A binder for protein FAM136A from Digenea faces a long, mostly helical site where greasy methionines and leucines alternate with glutamines and charged groups. It must cover the nonpolar surface without stranding polar groups away from water.

Target sequence: MDLDHSMERKINEMQETYMQKMQNELTKLDREFLRKMQAAYFRCGVKCCEDSESSVSDVQSCIERCEVPLTQAHNLMQSEMSSFQSRINQCSVECADRARDRMVQDPTEEQIQTAKRQVLDCAKNCVETQLTTGLPALVSRLTHQLKKLKSDQLKLAP

Starting minibinder, 75 residues: MSSSSSSSSSSRRRLERLDEAIQAFQDIPVLNHEEPDVMADMQFAGGDPDRVEELEERLAEIKKKKKAALKKALS

Predicted starting complex, target first:
């Protein structure tokens, strides 16, 4: 296996940037929406348990209803993150397809190494472009949807 | 005179290595998605040292797989 320290550094920096930006946005959504919705779920569940007239089955049904807005929020986040990942993967596949289409029939080792570097640079740009445009769009969509779920959750409180 | 079949065999193997490198690199975004999920679970595992240890082991394995995928892609 051949290690290129310059290319390895570039890919490690891309991975670190991707993880840092994703974590920052997840932390913001957690603070603004998910953590507060989690707390509301717990408060709702406490009220279910405090009703001394409810059967065990009634308490369980009550708790399950309390959880619905939080479950919907988690599903929305999973769906948006899956779509975001899929767009990066599609862009990376296009990088590979172009390199294969341009490859000569009997390539030298130098031509293979050049193609590998070109694919990795192109895929790096895919990630960076999606972080610049796709991630803010994802956050905007999630923010609108989570605001509605949080508002609906608060309306359930008497 | 050099054999054309020997040249074709070397070119075939070089193209196979390119395809393998591309595949290894494309595994990295999948592993990047799993890492935040594990880190989020760790936020709710406080107070249970066995669960924290399990999640730390899983995170270390994901990072090891990413390192191996990068080495294969650059080979």
């Amino acid at each position: 296996m051949d290690l290129d320290h310059s290319m390895e550094r570039k890919i490690n920096e891309m991975q670190e940037t991707y993880m840092q930006k994703m974590q920052n946005e997840l932390t913001k959504l957690d603070r603004e929406f998910l953590r507060k919705m989690q707390a509301a779920y717990f408060r709702c569940g406490v009220k279910c348990c405090e009703d001394s007239e409810s059967s065990v089955s009634d308490v369980q049904s009550c708790i399950e209803r309390c959880e619905v807005p939080l479950t919907q929020a988690h599903n929305l986040m999973q769906s948006e993150m899956s779509s975001f990942q899929s767009r990066i993967n599609q862009c990376s596949v296009e990088c590979a397809d172009r390199a294969r289409d341009r490859m000569v029939q009997d390539p030298t080792e130098e031509q293979i190494q050049t193609a590998k570097r070109q694919v990795l640079d192109c895929a790096k740009n895919c990630v960076e472009t999606q972080l610049t445009t796709g991630l803010p769009a994802l956050v905007s969509r999630l923010t609108h949807q989570l605001k509605k779920l949080k508002s609906d959750q608060l309306k359930l409180a008497p | 005179m050099s054999s054309s079949s020997s040249s074709s065999s070397s070119s075939r193997r070089r193209l196979e290595r390119l395809d393998e490198a591309i595949q290894a690199f494309q595994d990295i975004p999948v592993l990047n998605h799993e890492e935040p999920d594990v880190m989020a679970d760790m936020q709710f595992a406080g107070g249970d040292p066995d669960r924290v240890e399990e999640l730390e082991e899983r995170l270390a394995e994901i990072k090891k797989k990413k390192k191996a995928a990068l080495k294969k892609a650059l080979s």

All structures and binding effects here are computed, not measured. Replacements are always in the binder, and the residues they touch belong to the target.

## Variant 1: L70F

Leu70, in the binder's second helix, rests against target Glu8 and Ile11. With L70F, predicted binding is essentially unchanged. The ring meets the same two residues, so its extra bulk apparently adds little.

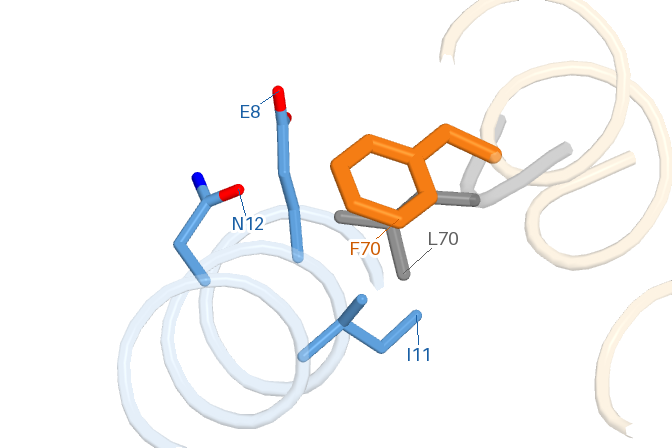
L70F near target Glu8 and Ile11, with the old side chain gray, the new one orange and target residues blue. In every panel, a dashed line is a polar contact in that particular model; some don't hold up in repeat predictions, and the text doesn't count them.

## Variant 2: R14L and R17E

In the first helix, Arg14 hydrogen-bonds to the backbone of target Pro107, and Arg17 pairs with Glu109. The variant comes out level in the prediction. Leu14 keeps nonpolar contact without the hydrogen bond, while Glu17 turns to Gln113 and Lys116, perhaps trading one salt bridge for another.

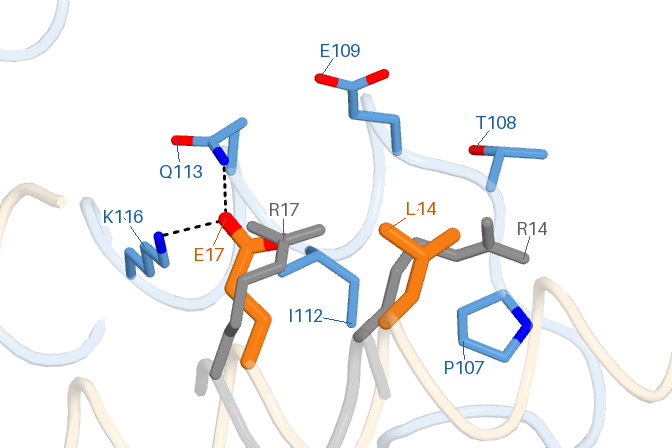
R14L and R17E near target Pro107, Glu109, Gln113 and Lys116.

## Variant 3: H33V and E35R

Further along that helix, His33 lies against target Gln85 and Glu35 against Met19. This pair is predicted to bind worse. No reliable pose emerges, so contacts cannot explain the loss.

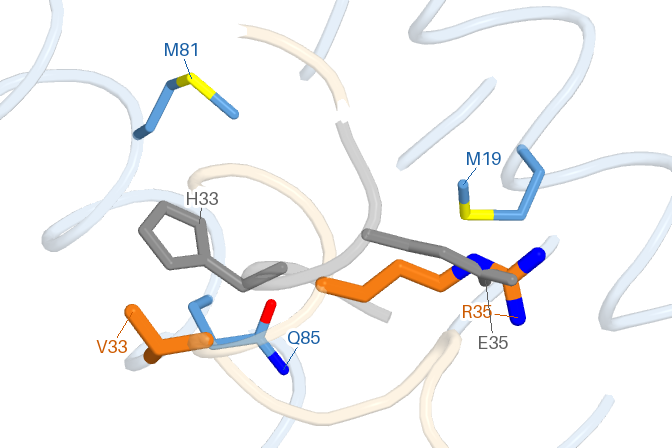
H33V and E35R laid onto the earlier design's pose, near target Met19, Met81 and Gln85.

## Variant 4: R17L and E35D

These replacements remove Arg17's charge, which pairs with target Glu109, and shorten Glu35, which touches Met19. The variant comes out behind in the prediction. Its placement is uncertain, and either replacement could be responsible.

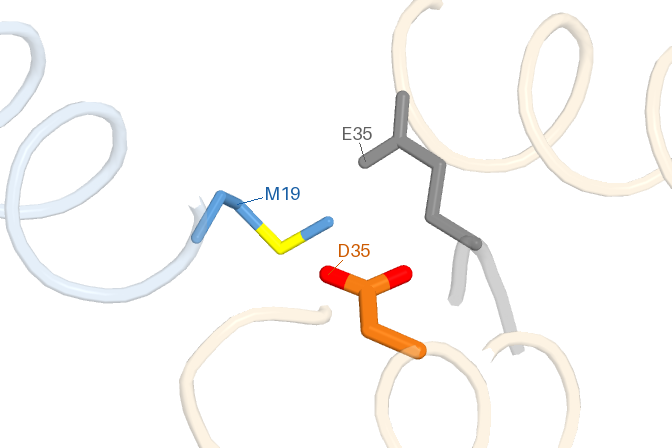
E35D beside target Met19.

## Variant 5: S11W and K72L

Ser11 sits against Asp106 in a target loop, while Lys72, in the binder's second helix, has no lasting contact. Predicted binding is weaker. Tryptophan might crowd the loop, but without a dependable pose that remains a guess.

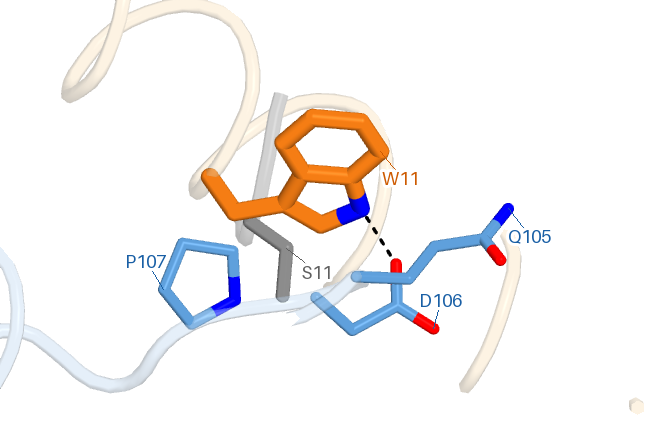
S11W near target Gln105, Asp106 and Pro107.

## Variant 6: S2P and L70V

Ser2, near the binder's start, has no regular partner, and Leu70 touches target Glu8 and Ile11. The variant is predicted to bind far more tightly and becomes the running best. Pro2 makes no lasting contact either, and Val70 keeps only Ile11. Binder Phe25 moves from Ile11 to Met7, and binder Leu31 gains Met14. The helices may seat better, but these small shifts hardly explain so large a gain, and neither replacement is tested alone.

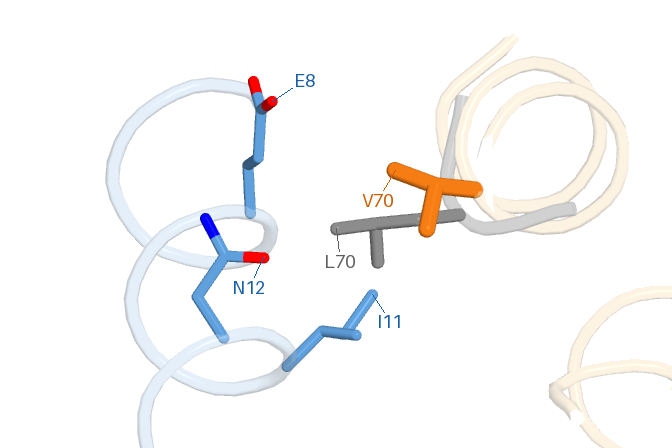
L70V near target Glu8, Ile11 and Asn12.

## Variant 7: L31H and D41N

Leu31 touches target Met14 and bonds through its backbone to Asn89, while Asp41 hydrogen-bonds to Gln78. The prediction puts this variant behind the running best. His31 lies against Gln85 and Ile88 instead, and Asn41 adds a bond to His74. That bond may not repay the contacts lost at position 31.

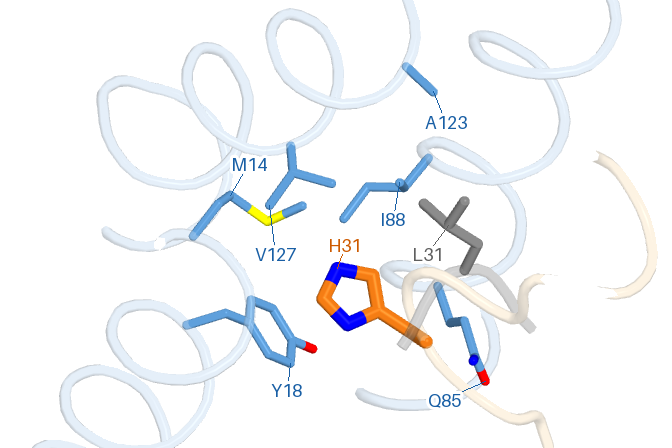
L31H near target Met14, Gln85 and Ile88.

## Variant 8: I22L and L31M

Ile22 contacts target Ala96 and Arg100, and Leu31 meets Met14 and Asn89. Although conservative, the pair is predicted to bind more weakly. Leu22 adds Val119, but Met31 lacks the Asn89 bond and binder Leu18 and Phe25 lose contacts. Shape, and not just hydrophobicity, probably matters.

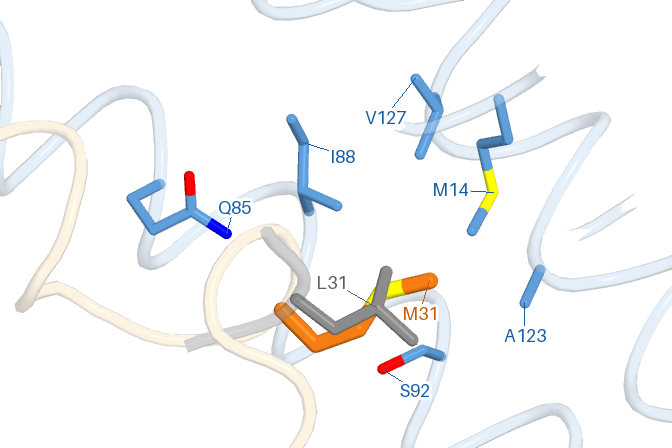
L31M near target Met14, Gln85 and Ile88.

## Variant 9: P36I

Pro36, within the first helix, touches target Tyr18 and Gln85. P36I comes out ahead in the prediction and becomes the running best. Isoleucine keeps both partners and adds Met19 and Met22. It likely covers more nonpolar surface, and it restores a backbone NH that may steady the helix.

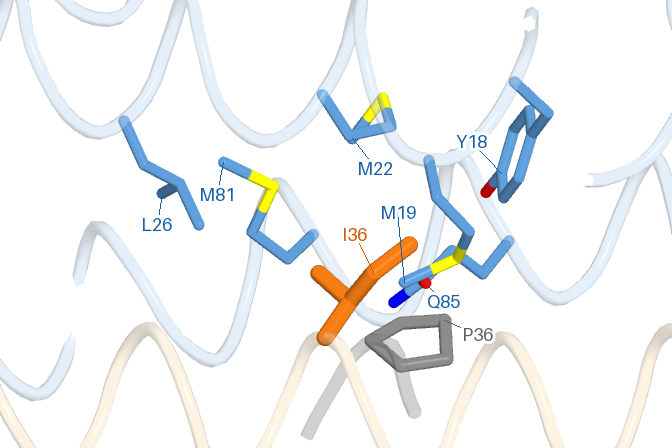
P36I among target Tyr18, Met19, Met22 and Gln85.

## Variant 10: R17E and M39F

Arg17 still pairs with target Glu109, and Met39 lies on Gln23 and Leu26. The variant is predicted to bind better, so both replacements join the running best. Glu17 pairs with Lys116, bonds to Gln113 and touches Ile112, despite the like charge of nearby Glu109. Phe39 keeps methionine's partners with a broader, stiffer surface. Either could help, though R17E brought no net gain alongside R14L.

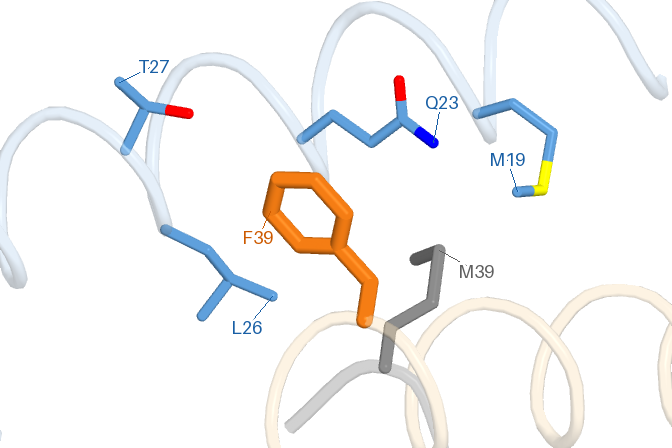
M39F near target Gln23 and Leu26.

## Variant 11: D19N and F25N

Asp19 forms a salt bridge with target Arg100, and Phe25 nestles among Met7, Lys116, Val119 and Leu120. With two asparagines, the design is predicted to bind worse. Asn19 manages only a hydrogen bond to Arg100, and Asn25 retains just Val119 and Leu120. Losing a charge pair and putting an amide on greasy surface could both cost.

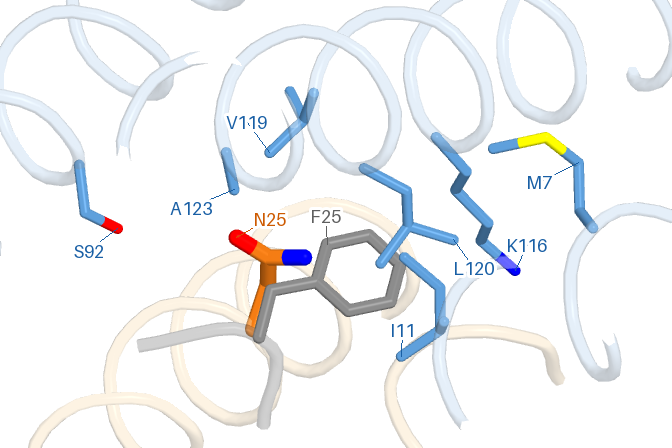
F25N near target Met7, Lys116, Val119 and Leu120.

## Variant 12: Q43L and S75A

Gln43 touches target Leu26, Asp30 and Leu34 and bonds to Leu26's backbone, while the backbone of terminal Ser75 bonds to Lys116. The prediction is about even. Leu43 keeps all three neighbors and Ala75 only grazes Lys116, suggesting both hydrogen bonds are dispensable.

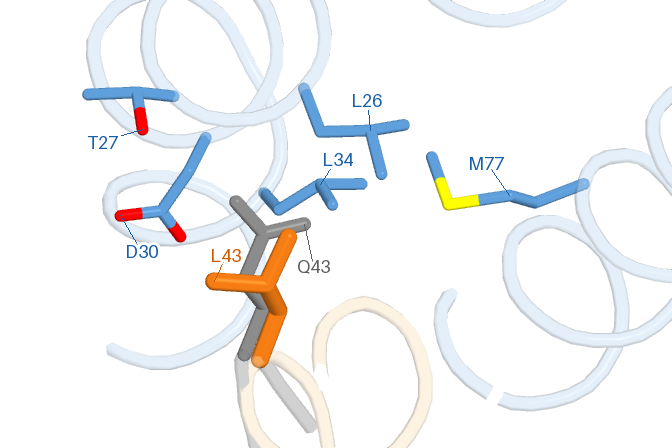
Q43L near target Leu26, Asp30 and Leu34.

## Variant 13: F39L and G46R

Phe39 covers target Gln23 and Leu26, while Gly46, in a binder loop, brushes Gln38 and Phe42. Predicted binding holds steady. Leu39 loses Leu26, and Arg46 pairs with Asp30 but approaches Arg35, so gains and losses may cancel.

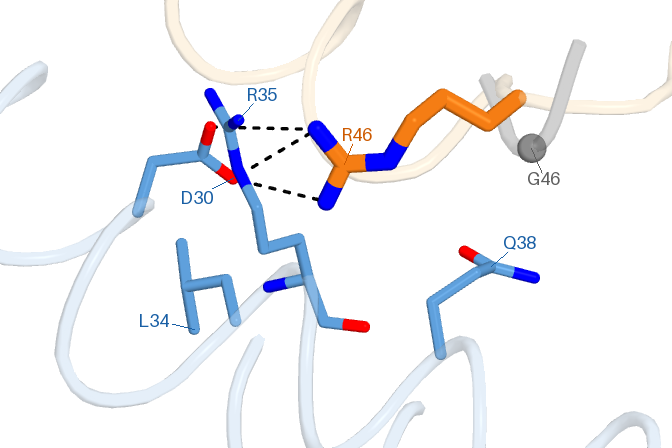
G46R near target Asp30 and Arg35.

## Variant 14: R14L and L18I

Arg14 bonds to target Pro107's backbone, and Leu18 fits against Ile112, Ala115 and Lys116. This variant falls behind in the prediction. The pose shifts: Leu14 meets Met103, Pro107 and Ile112, while Ile18 moves to Ala96 and Val119. Since R14L was tolerated earlier, isoleucine's branching near the backbone is the likelier cause, though it is not isolated.

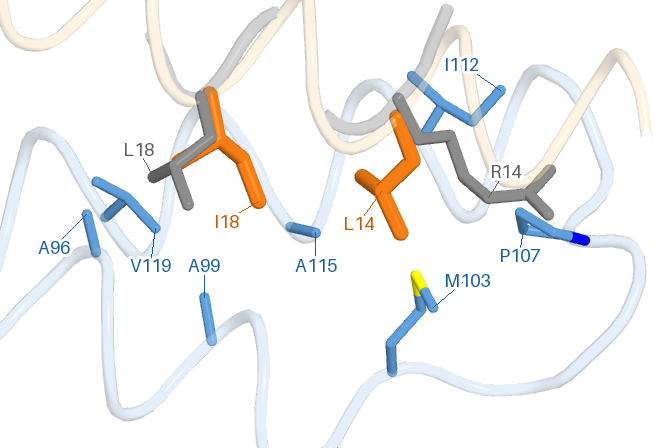
R14L and L18I, with the old binder laid onto the new pose, near target Ala96, Pro107, Ile112 and Val119.

## Variant 15: F25L and Q43E

Phe25 touches target Met7, Lys116, Val119 and Leu120, and Gln43 bonds to Leu26's backbone. The variant is predicted to bind about as well as the running best. Leu25 keeps all four partners. Glu43 loses the bond and sits near Asp30, a repulsion that water may soften.

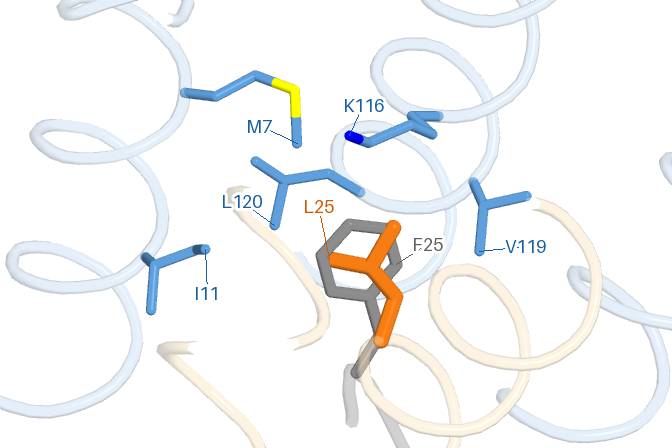
F25L near target Met7, Val119 and Leu120.

## Variant 16: I22G and F39M

Ile22 contacts target Ala96, Arg100 and Val119, and Phe39 meets Gln23 and Leu26. The design is predicted to bind more weakly. Gly22 scarcely reaches Ala96, and Met39 keeps only Gln23. Glycine probably leaves a gap and loosens the helix, though methionine may contribute.

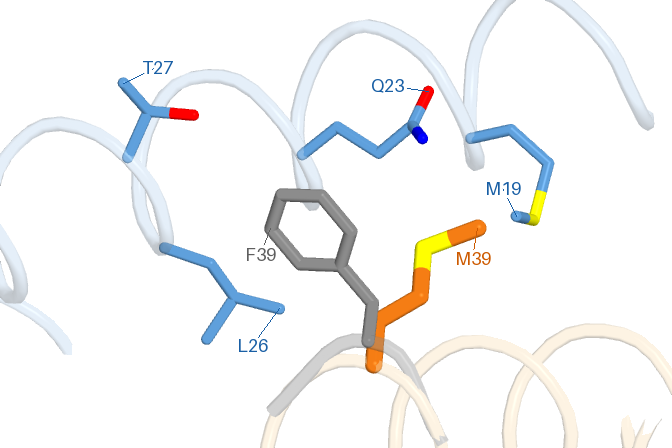
F39M near target Gln23 and Leu26.

## Variant 17: F25L

Here only Phe25 changes, on the patch formed by target Met7, Lys116, Val119 and Leu120. The prediction shows no real difference. Leucine again reaches all four, so an aromatic ring seems unnecessary.

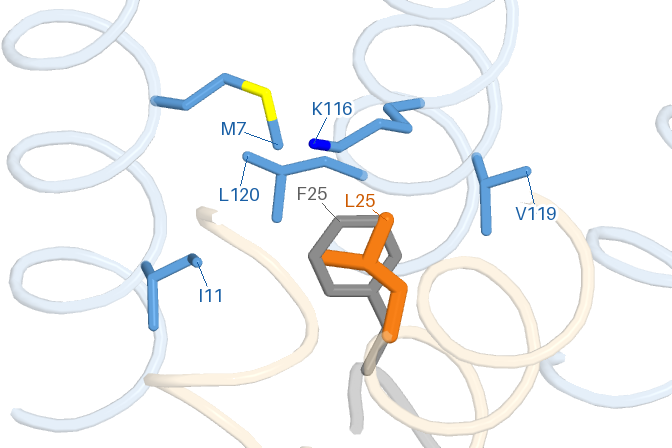
F25L near target Met7, Lys116, Val119 and Leu120.

## Variant 18: R14K

Arg14 bonds to target Pro107's backbone and touches Thr108, Glu109 and Ile112. R14K comes out level in the prediction. Lysine keeps the bond and every neighbor but Glu109, so its long chain and amine appear sufficient.

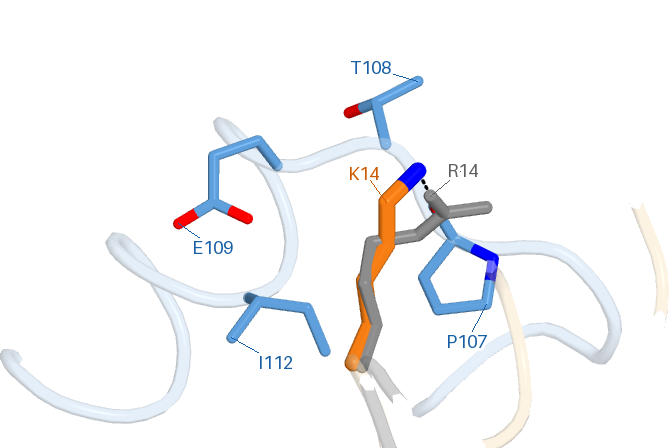
R14K near target Pro107, Thr108, Glu109 and Ile112.

## What this target wants

The best design overall is variant 10, carrying S2P, R17E, P36I, M39F and L70V. It is predicted to bind far better than the start, with a confidently modelled interface.

Final sequence: MPSSSSSSSSSRRRLEELDEAIQAFQDIPVLNHEEIDVFADMQFAGGDPDRVEELEERLAEIKKKKKAAVKKALS

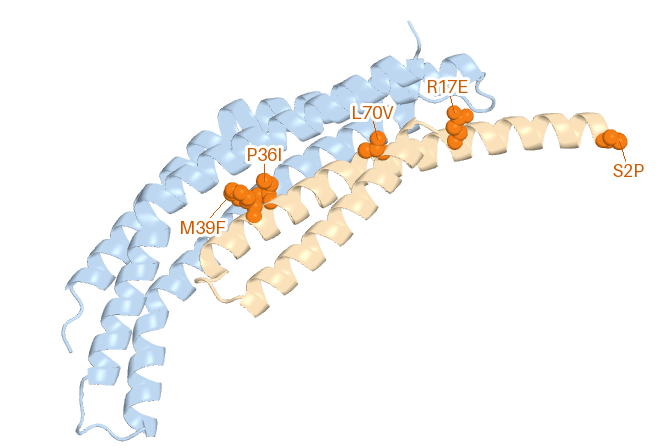
The final complex, with the target pale blue, the binder pale orange and side chains that differ from the start as orange spheres.

The predictions favor a nonpolar stripe along the binder's first helix. Leu18 meets target Ile112 and Ala115, Ile22 meets Ala96 and Val119, and phenylalanine or leucine at 25 covers Met7 and Leu120. Ile36, the only gain traced to a single replacement, sits on target Tyr18, Met19 and Met22. Binder Phe39 and Phe44 extend the stripe over target Leu26, Leu34 and Met77. On the second helix, Val70 against target Ile11 is favored together with Pro2.

Around this stripe, the favored design pairs binder Asp19 with target Arg100 and binder Glu17 with target Lys116, while binder positions 14 and 43 tolerate several chemistries. The predictions argue against proline at 36 and, less surely because these replacements came in pairs, against glycine at 22, asparagine at 25, isoleucine at 18, tryptophan at 11, and disturbing binder Leu31 or Glu35.